# Residue replacements in a minibinder against a clostridial ABC transporter ATP-binding protein

The target is an ABC transporter ATP-binding protein from Clostridia.

Target sequence: MALTLNHIFLAYGDKPVLEDISCVFPERGCVLLPGPSGCGKTTLLRLVAGLVAPDRGEVTGGGEVSFAFQEYRLFPSLTAAENIAVAASGQKKHLTDAEAMLLSLGFTKKETALYPAALSGGMKQRVSLARAFLRRAPILLLDEPFKELDAALIETVIRKIRKESEERLVILSAHSDAQAKILDAQVLPFFEK

Starting binder sequence: SMQEKLKELLKEVIEEITGRPPNMPEEETEEMVEEFRDSGMSDERIEEFLREALRELREARRR

Structure prediction before any mutation:
Amino acid sequence: MALTLNHIFLAYGDKPVLEDISCVFPERGCVLLPGPSGCGKTTLLRLVAGLVAPDRGEVTGGGEVSFAFQEYRLFPSLTAAENIAVAASGQKKHLTDAEAMLLSLGFTKKETALYPAALSGGMKQRVSLARAFLRRAPILLLDEPFKELDAALIETVIRKIRKESEERLVILSAHSDAQAKILDAQVLPFFEK
Amino acid sequence: SMQEKLKELLKEVIEEITGRPPNMPEEETEEMVEEFRDSGMSDERIEEFLREALRELREARRR
């Protein structure tokens, strides 16, 4: 069943965040939510994930999600690759696939075996992205996936998003719609005026 | 309880992935189970996921 938002309203206290949002998402493909930081993009992604409930309206359809949110921390007792492997679905070589994904995102082999305490913020972000990519779910949610990446890594992540969007719905947030054409993304400008 | 079952399955999966006994605080194990719930999985679906992962990991080691 297609993910559908019906007249969604949500406020935090006195601050309205989502105001009459309605949308029918495709069952697969790429959707980009442009807008400035703090405008409600993360809240919309959390609502799609079922982590917050709307004040009014309803969310119907959709399914399980895989997500890369900044607020989810890596598990300190597991290495970078192990954090990813625990989340991987249906993979016969869970750790091998996790390592390969990290190598493709610019890790060295030795770095895949580092624990989170030894990772930079940018490395932690890439572990979180790798974890989200390898977890099989009908919906993939990426909150600002290009932030803190250099140009070569952005190109790599774009290719991965395009590949994933052939098989599932990918919804990503970004500051602008600069990557929309290369992603072949539907732009939903709910947070632009 | 279902929570304790999920935690034990997760520790087994971690042991199979890492090749070492799970050595993590109980709070960390609880947070890992919560991560699956946050992805929209019911407890029954989390159990199914972890049991399938164990089957795949154990099968791969036999080869």
């Amino acid at each position: 069943m297609a993910l559908t938002l019906n007249h969604i309203f949500l406020a935090y206290g006195d601050k309205p965040v989502l105001e009459d949002i309605s949308c029918v998402f495709p069952e697969r493909g790429c959707v980009l939510l442009p807008g400035p930081s703090g405008c409600g993009k993360t809240t919309l992604l959390r609502l799609v994930a079922g982590l917050v409930a709307p004040d009014r309206g309803e969310v119907t359809g959709g399914g399980e999600v895989s997500f890369a949110f900044q607020e989810y921390r890596l598990f300190p007792s597991l290495t970078a690759a192990e954090n990813i492997a625990v989340a991987a679905s249906g993979q016969k070589k869970h750790l091998t696939d996790a390592e390969a994904m990290l190598l493709s995102l610019g890790f060295t082999k030795k770095e895949t075996a580092l624990y989170p305490a030894a990772l930079s913020g940018g490395m932690k972000q890439r572990v979180s992205l790798a974890r989200a990519f390898l977890r099989r779910a009908p919906i993939l949610l990426l909150d600002e996936p290009f932030k803190e990446l250099d140009a070569a890594l952005i190109e790599t992540v774009i290719r991965k998003i395009r590949k994933e969007s052939e098989e599932r719905l990918v919804i990503l947030s970004a500051h602008s719609d600069a990557q929309a054409k290369i992603l072949d993304a539907q732009v939903l400008p709910f947070f632009e005026k | 309880s279902m929570q304790e079952k999920l935690k034990e399955l997760l520790k087994e999966v971690i042991e199979e992935i890492t090749g070492r006994p799970p050595n993590m605080p109980e709070e960390e194990t609880e947070e890992m189970v919560e991560e699956f719930r946050d992805s929209g999985m019911s407890d029954e679906r989390i159990e199914e996921f972890l049991r399938e992962a164990l089957r795949e990991l154990r099968e791969a080691r036999r080869r």

All structures and binding outcomes described here are computed predictions, not measurements.

## Round 1: E31K

E31K leaves predicted binding about the same, and the starting design remains the baseline. Glutamate and lysine alike only graze target F75 from this position in binder helix 2, which probably explains why reversing the charge matters so little.

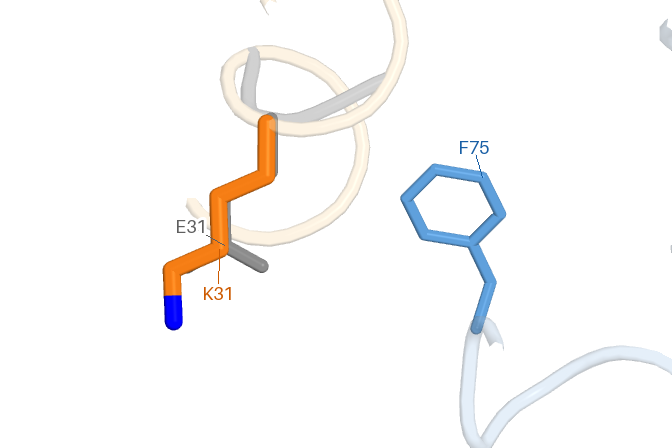
E31K beside target F75, with the old side chain in gray, the new one in orange and the target residue in blue. In every panel, a dashed line is a polar contact in that particular model; the discussion ignores those that don't recur across predictions.

## Round 2: I17M, R45H and E56H

With I17M, R45H and E56H, the design is predicted to bind much more weakly. In the baseline, I17 of helix 1 rests against target A85 and V86. In helix 3, R45 forms a salt bridge with target E64 and E56 hydrogen-bonds to target H94. The variant cannot be placed reliably on the target, so its contacts are unknown and no single replacement can be blamed.

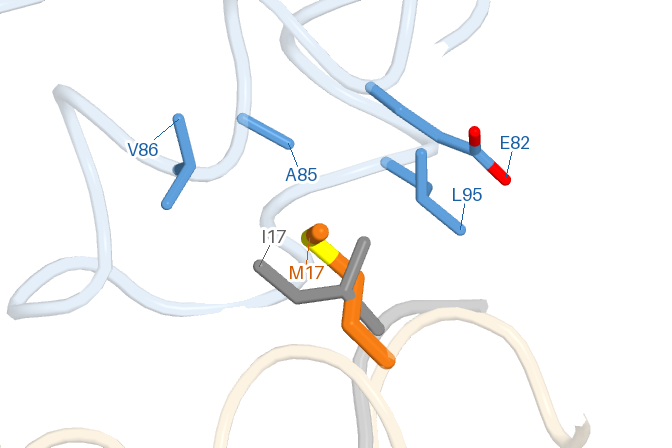
I17M with target E82, A85, V86 and L95.

## Round 3: L10E

L10E gives a much poorer predicted binder, with no dependable bound structure. L10, in helix 1, only brushes target V86, so direct contact does not explain the size of the loss. One possibility is that a charge here disturbs the binder's own hydrophobic packing.

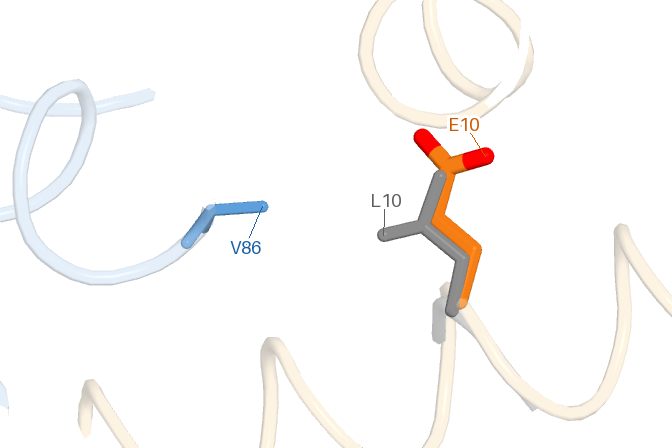
L10E near target V86, with the variant superimposed on the baseline pose.

## Round 4: E28P

The E28P variant is predicted to bind far more weakly, and its placement is uncertain. E28, in helix 2, lies against target F75, P76 and S77 and hydrogen-bonds to both the backbone and side chain of that serine. Proline cannot reproduce these bonds and may also distort the helix; either could account for the result.

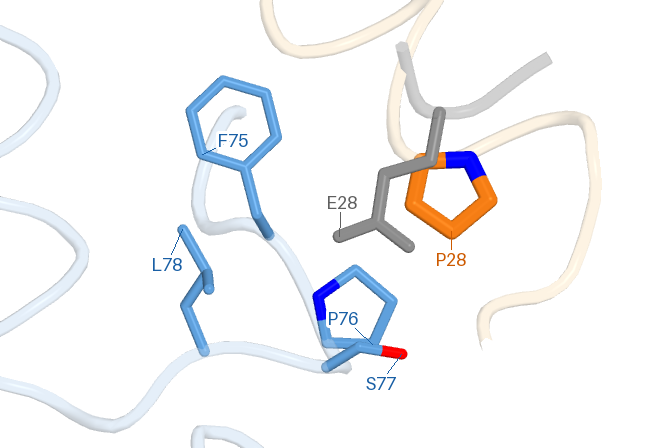
E28P with target F75, P76, S77 and L78.

## Round 5: E56N

E56N yields a better predicted binder and enters the baseline. The helix 3 glutamate touches target G90 and hydrogen-bonds to target H94, whereas asparagine bonds to the backbone of that glycine. Binder A53 also gains contact with target S89, while binder F49 leaves target A88. A shorter, neutral side chain may let the helix settle better against this target loop.

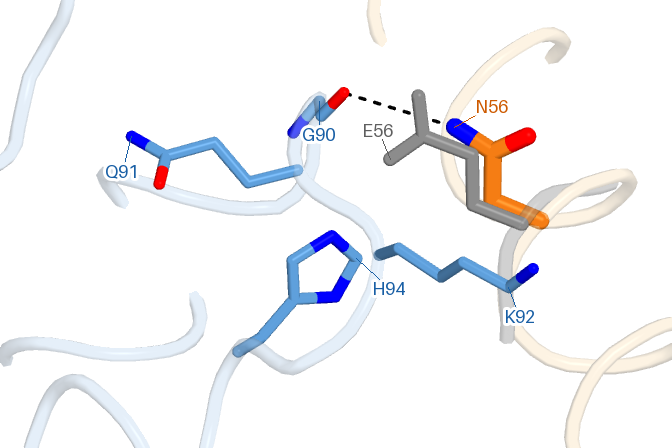
E56N with target G90, Q91, K92 and H94.

## Round 6: E28Q and A53I

Together, E28Q and A53I make a much poorer predicted binder, with no trustworthy new contacts to compare. Glutamine keeps roughly the shape of E28 but lacks its charge, which could weaken the hydrogen bonds to target S77. Isoleucine adds branched bulk where A53 meets target S89. These effects cannot be separated here.

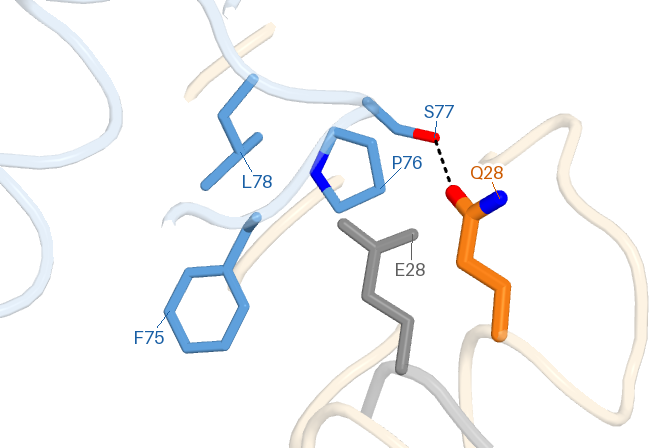
E28Q with target F75, P76, S77 and L78.

## Round 7: E28Q, E35R and F49E

The design carrying E28Q, E35R and F49E is predicted to bind much more weakly. In this baseline, E35 of helix 2 contacts target R73 and F75 and forms a salt bridge with target R135, while F49 of helix 3 touches target S89. Repulsion between arginines is plausible, as is weaker bonding from position 28, but the variant's binding mode is too uncertain to confirm either.

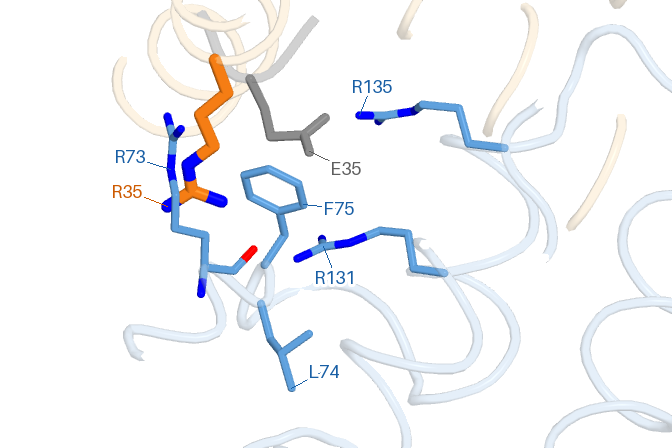
E35R with target R73, L74, F75, R131 and R135, with the variant superimposed on the baseline pose.

## Round 8: E35L and S39F

With E35L and S39F, the design is predicted to bind much more tightly, and both replacements are carried forward. L35 gives up the salt bridge but keeps contact with target R73 and F75 and adds target F69 and R131. One turn along helix 2, F39 retains serine's main-chain hydrogen bond and contact with target V65 while reaching target F67, F69 and R135. Binder F36 and D38 gain contacts with target A87 and R73, respectively, although N56 loses its bond to target G90.

The pair appears to cover an aromatic patch that the polar residues leave underused. How the gain divides between the two is unknown.

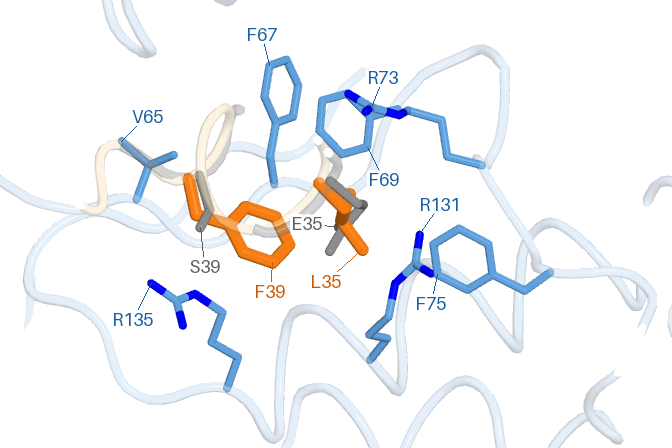
S39F and E35L with target V65, F67, F69, R73, F75, R131 and R135.

## Round 9: T18Y and D38V

T18Y and D38V produce a far poorer predicted binder. In helix 1, Y18 keeps threonine's contact with target E82, adds a hydrogen bond to it and reaches target L78. However, binder R20 loses its salt bridge with target E82 and its hydrogen bonds to target S77 and Y115. In helix 2, V38 still touches target L51 but trades a salt bridge with target R73 for contact with target F69. The lost polar interactions seem to outweigh the added packing.

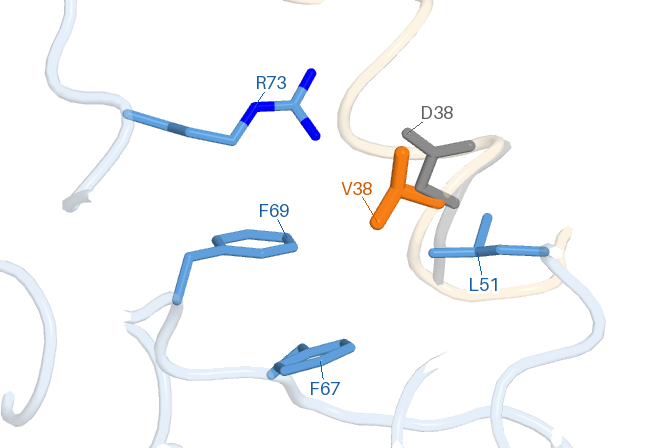
D38V with target L51, F67, F69 and R73.

## Round 10: L10Q and I17W

After L10Q and I17W, the binder is predicted to bind much more weakly. Q10 stays in marginal contact with target V86, and W17 meets target A85 and V86 as isoleucine does, so the local contacts explain little. Elsewhere, R20 loses its bond to the backbone of target S77, and L35 and D38 no longer pack against target R73. Changes in helix 1 may therefore shift how the whole binder sits.

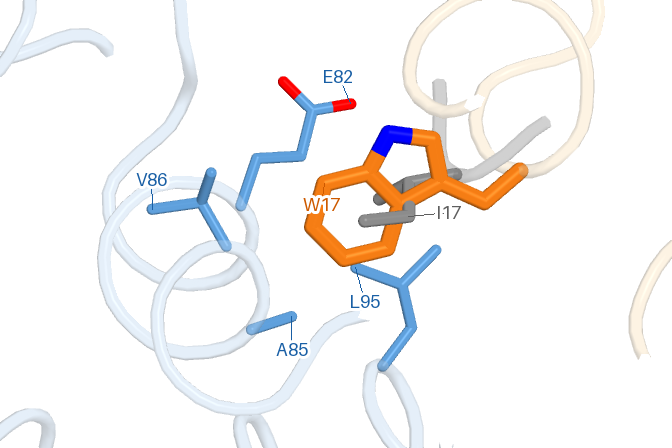
I17W with target E82, A85, V86 and L95.

## Round 11: E52D

Predicted binding is essentially unchanged by E52D, and the baseline keeps E52. Neither acid makes a persistent target contact from this helix 3 position, consistent with tolerance of the shorter side chain.

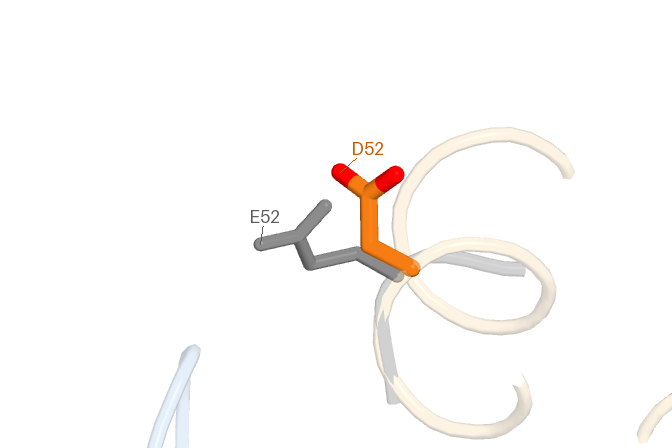
E52D, with no target residue near enough to be drawn.

## Round 12: I14V

The I14V variant is predicted to bind about as tightly as the baseline and is not retained. Both side chains make only glancing contact with target L78 and V86 from helix 1, so isoleucine's extra carbon appears dispensable.

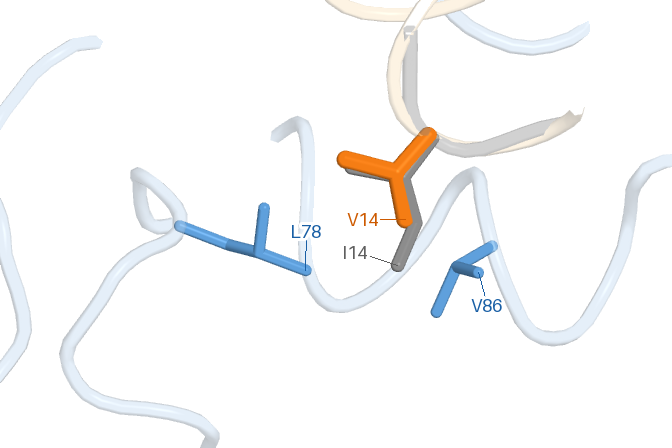
I14V with target L78 and V86.

## Round 13: M32V, F49E and L50F

M32V, F49E and L50F give a better predicted binder, which becomes the baseline. In helix 2, V32 keeps methionine's contact with target F75 but not with target L78; the binder loop residue M24 now meets target S77 and L78. E49 exchanges phenylalanine's packing around target S89 for contact with target G90 and a salt bridge with target R135. Position 50 has no lasting target contact before or after.

The gain comes despite binder R45 approaching the like charge of target R135, and L35 and D38 losing packing against target R73. The new salt bridge may contribute, but it is not tested alone, and F49E is also part of the much poorer predicted binder of round 7.

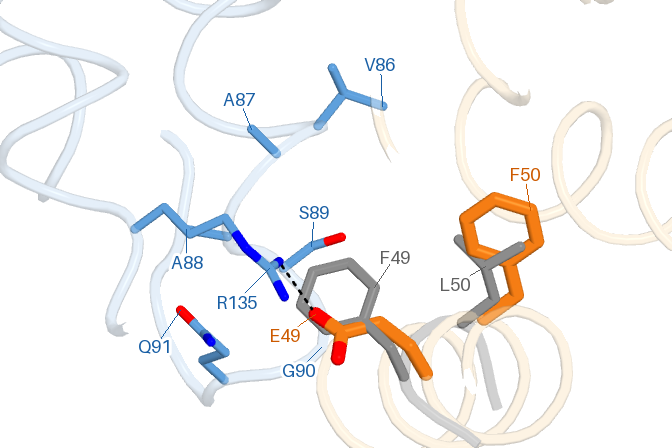
F49E and L50F with target V86 through Q91 and R135.

## Round 14: G40P and A53L

With G40P and A53L, the design is predicted to bind more weakly. In the loop after helix 2, P40 skims target E64 as glycine does, and also target A49. L53 contacts target H94 in place of S89. Binder R20 loses its bond to target S77, while M41 and E49 lose contact with target E64 and G90, respectively. A stiffer loop or extra bulk at position 53 could be displacing these residues.

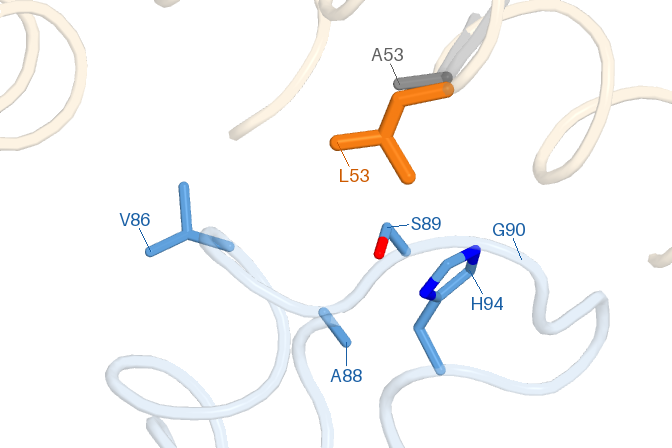
A53L with target V86, A88, S89, G90 and H94.

## Round 15: F39M

F39M makes no appreciable difference to predicted binding, so F39 stays. Methionine preserves the main-chain hydrogen bond with target V65 and the contacts with target F67 and R135, and leans on target V65 in place of S66 and A87. An aromatic ring does not appear essential here.

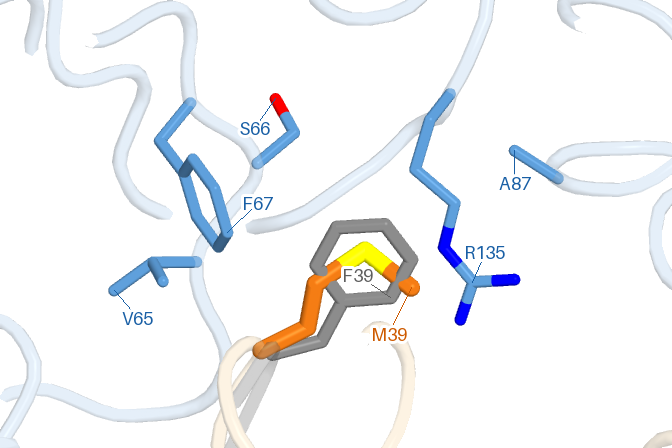
F39M with target V65, S66, F67, A87 and R135.

## Round 16: L10Q, E28H and E31S

Combining L10Q, E28H and E31S results in a much poorer predicted binder. H28 makes no consistent target contact, forfeiting glutamate's packing against target F75, P76 and S77 and its hydrogen bonds. Q10 loses a marginal contact with target V86, and S31 still grazes target F75. Position 28 shows the clearest damage, but every variant replacing L10 also fares badly, so the cause may be shared.

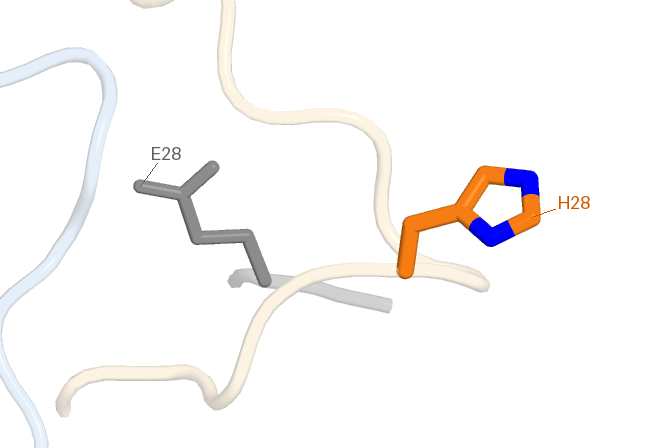
E28H, with the old binder superimposed on the new pose and no target residue near enough to be drawn.

## Round 17: E34D, L35W and F39L

E34D, L35W and F39L give a comparable predicted binder, and the baseline stands. Either acid at position 34 only brushes target R73. W35 keeps leucine's contacts with target F75 and R131 and exchanges target F67 for F69, R73 and A87. L39 keeps the main-chain bond and lies against target V65, F69 and R135. The broader reach of tryptophan may be offset elsewhere, since R20 loses its bond to target S77 and E49 its contact with target G90.

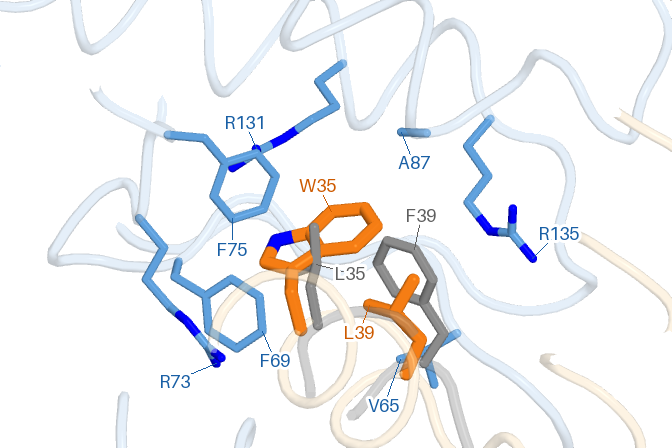
F39L and L35W with target V65, F69, R73, F75, A87, R131 and R135.

## Final design: M32V, E35L, S39F, F49E, L50F and E56N

The best design overall is that of round 13, which includes the replacements from rounds 5 and 8. It is predicted to bind much more tightly than the starting design, and its interface is modelled with confidence.

Final binder sequence: SMQEKLKELLKEVIEEITGRPPNMPEEETEEVVELFRDFGMSDERIEEEFREALRNLREARRR

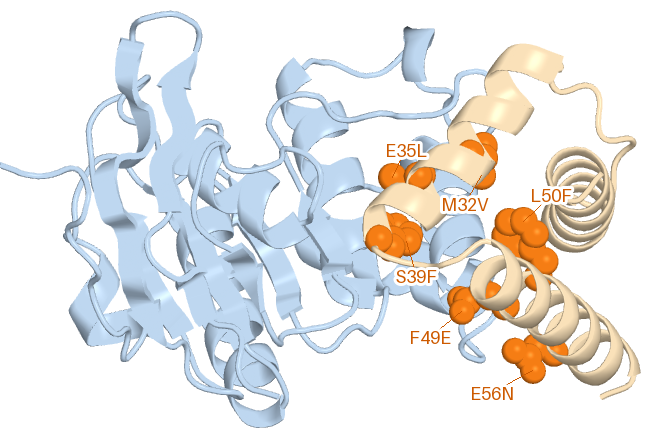
The final complex, with the target in pale blue, the binder in pale orange and side chains that differ from the start as orange spheres.

## What this target wants from a binder

The predictions favor sizeable hydrophobic side chains at binder positions 35 and 39, facing target F67, F75, R131 and R135, with a main-chain hydrogen bond from position 39 to target V65. Exact shape seems secondary: M39, or W35 with L39 and D34, performs similarly.

Around this patch, they favor keeping specific polar partners: binder E28 with target S77, R20 with target E82 and Y115, and D38 with target R73. Binder I17 supplies compact hydrophobic contact with target A85 and V86. Along helix 3, asparagine is preferred to glutamate at position 56. A small residue at 53 and salt bridges from R45 and E49 to target E64 and R135 also feature in the best design, although these positions, like 17 and 38, are only tested in combinations.

The predictions disfavor replacing E28 or making L10 polar, even though L10 hardly meets the target. Combinations adding bulk at 17, 18 or 53, arginine at 35 or proline at 40 also fare poorly, whereas the peripheral positions 14, 31 and 52 tolerate the single replacements tried. Overall, the predictions favor added hydrophobic coverage by helix 2 that leaves the interactions of R20 and E28 intact.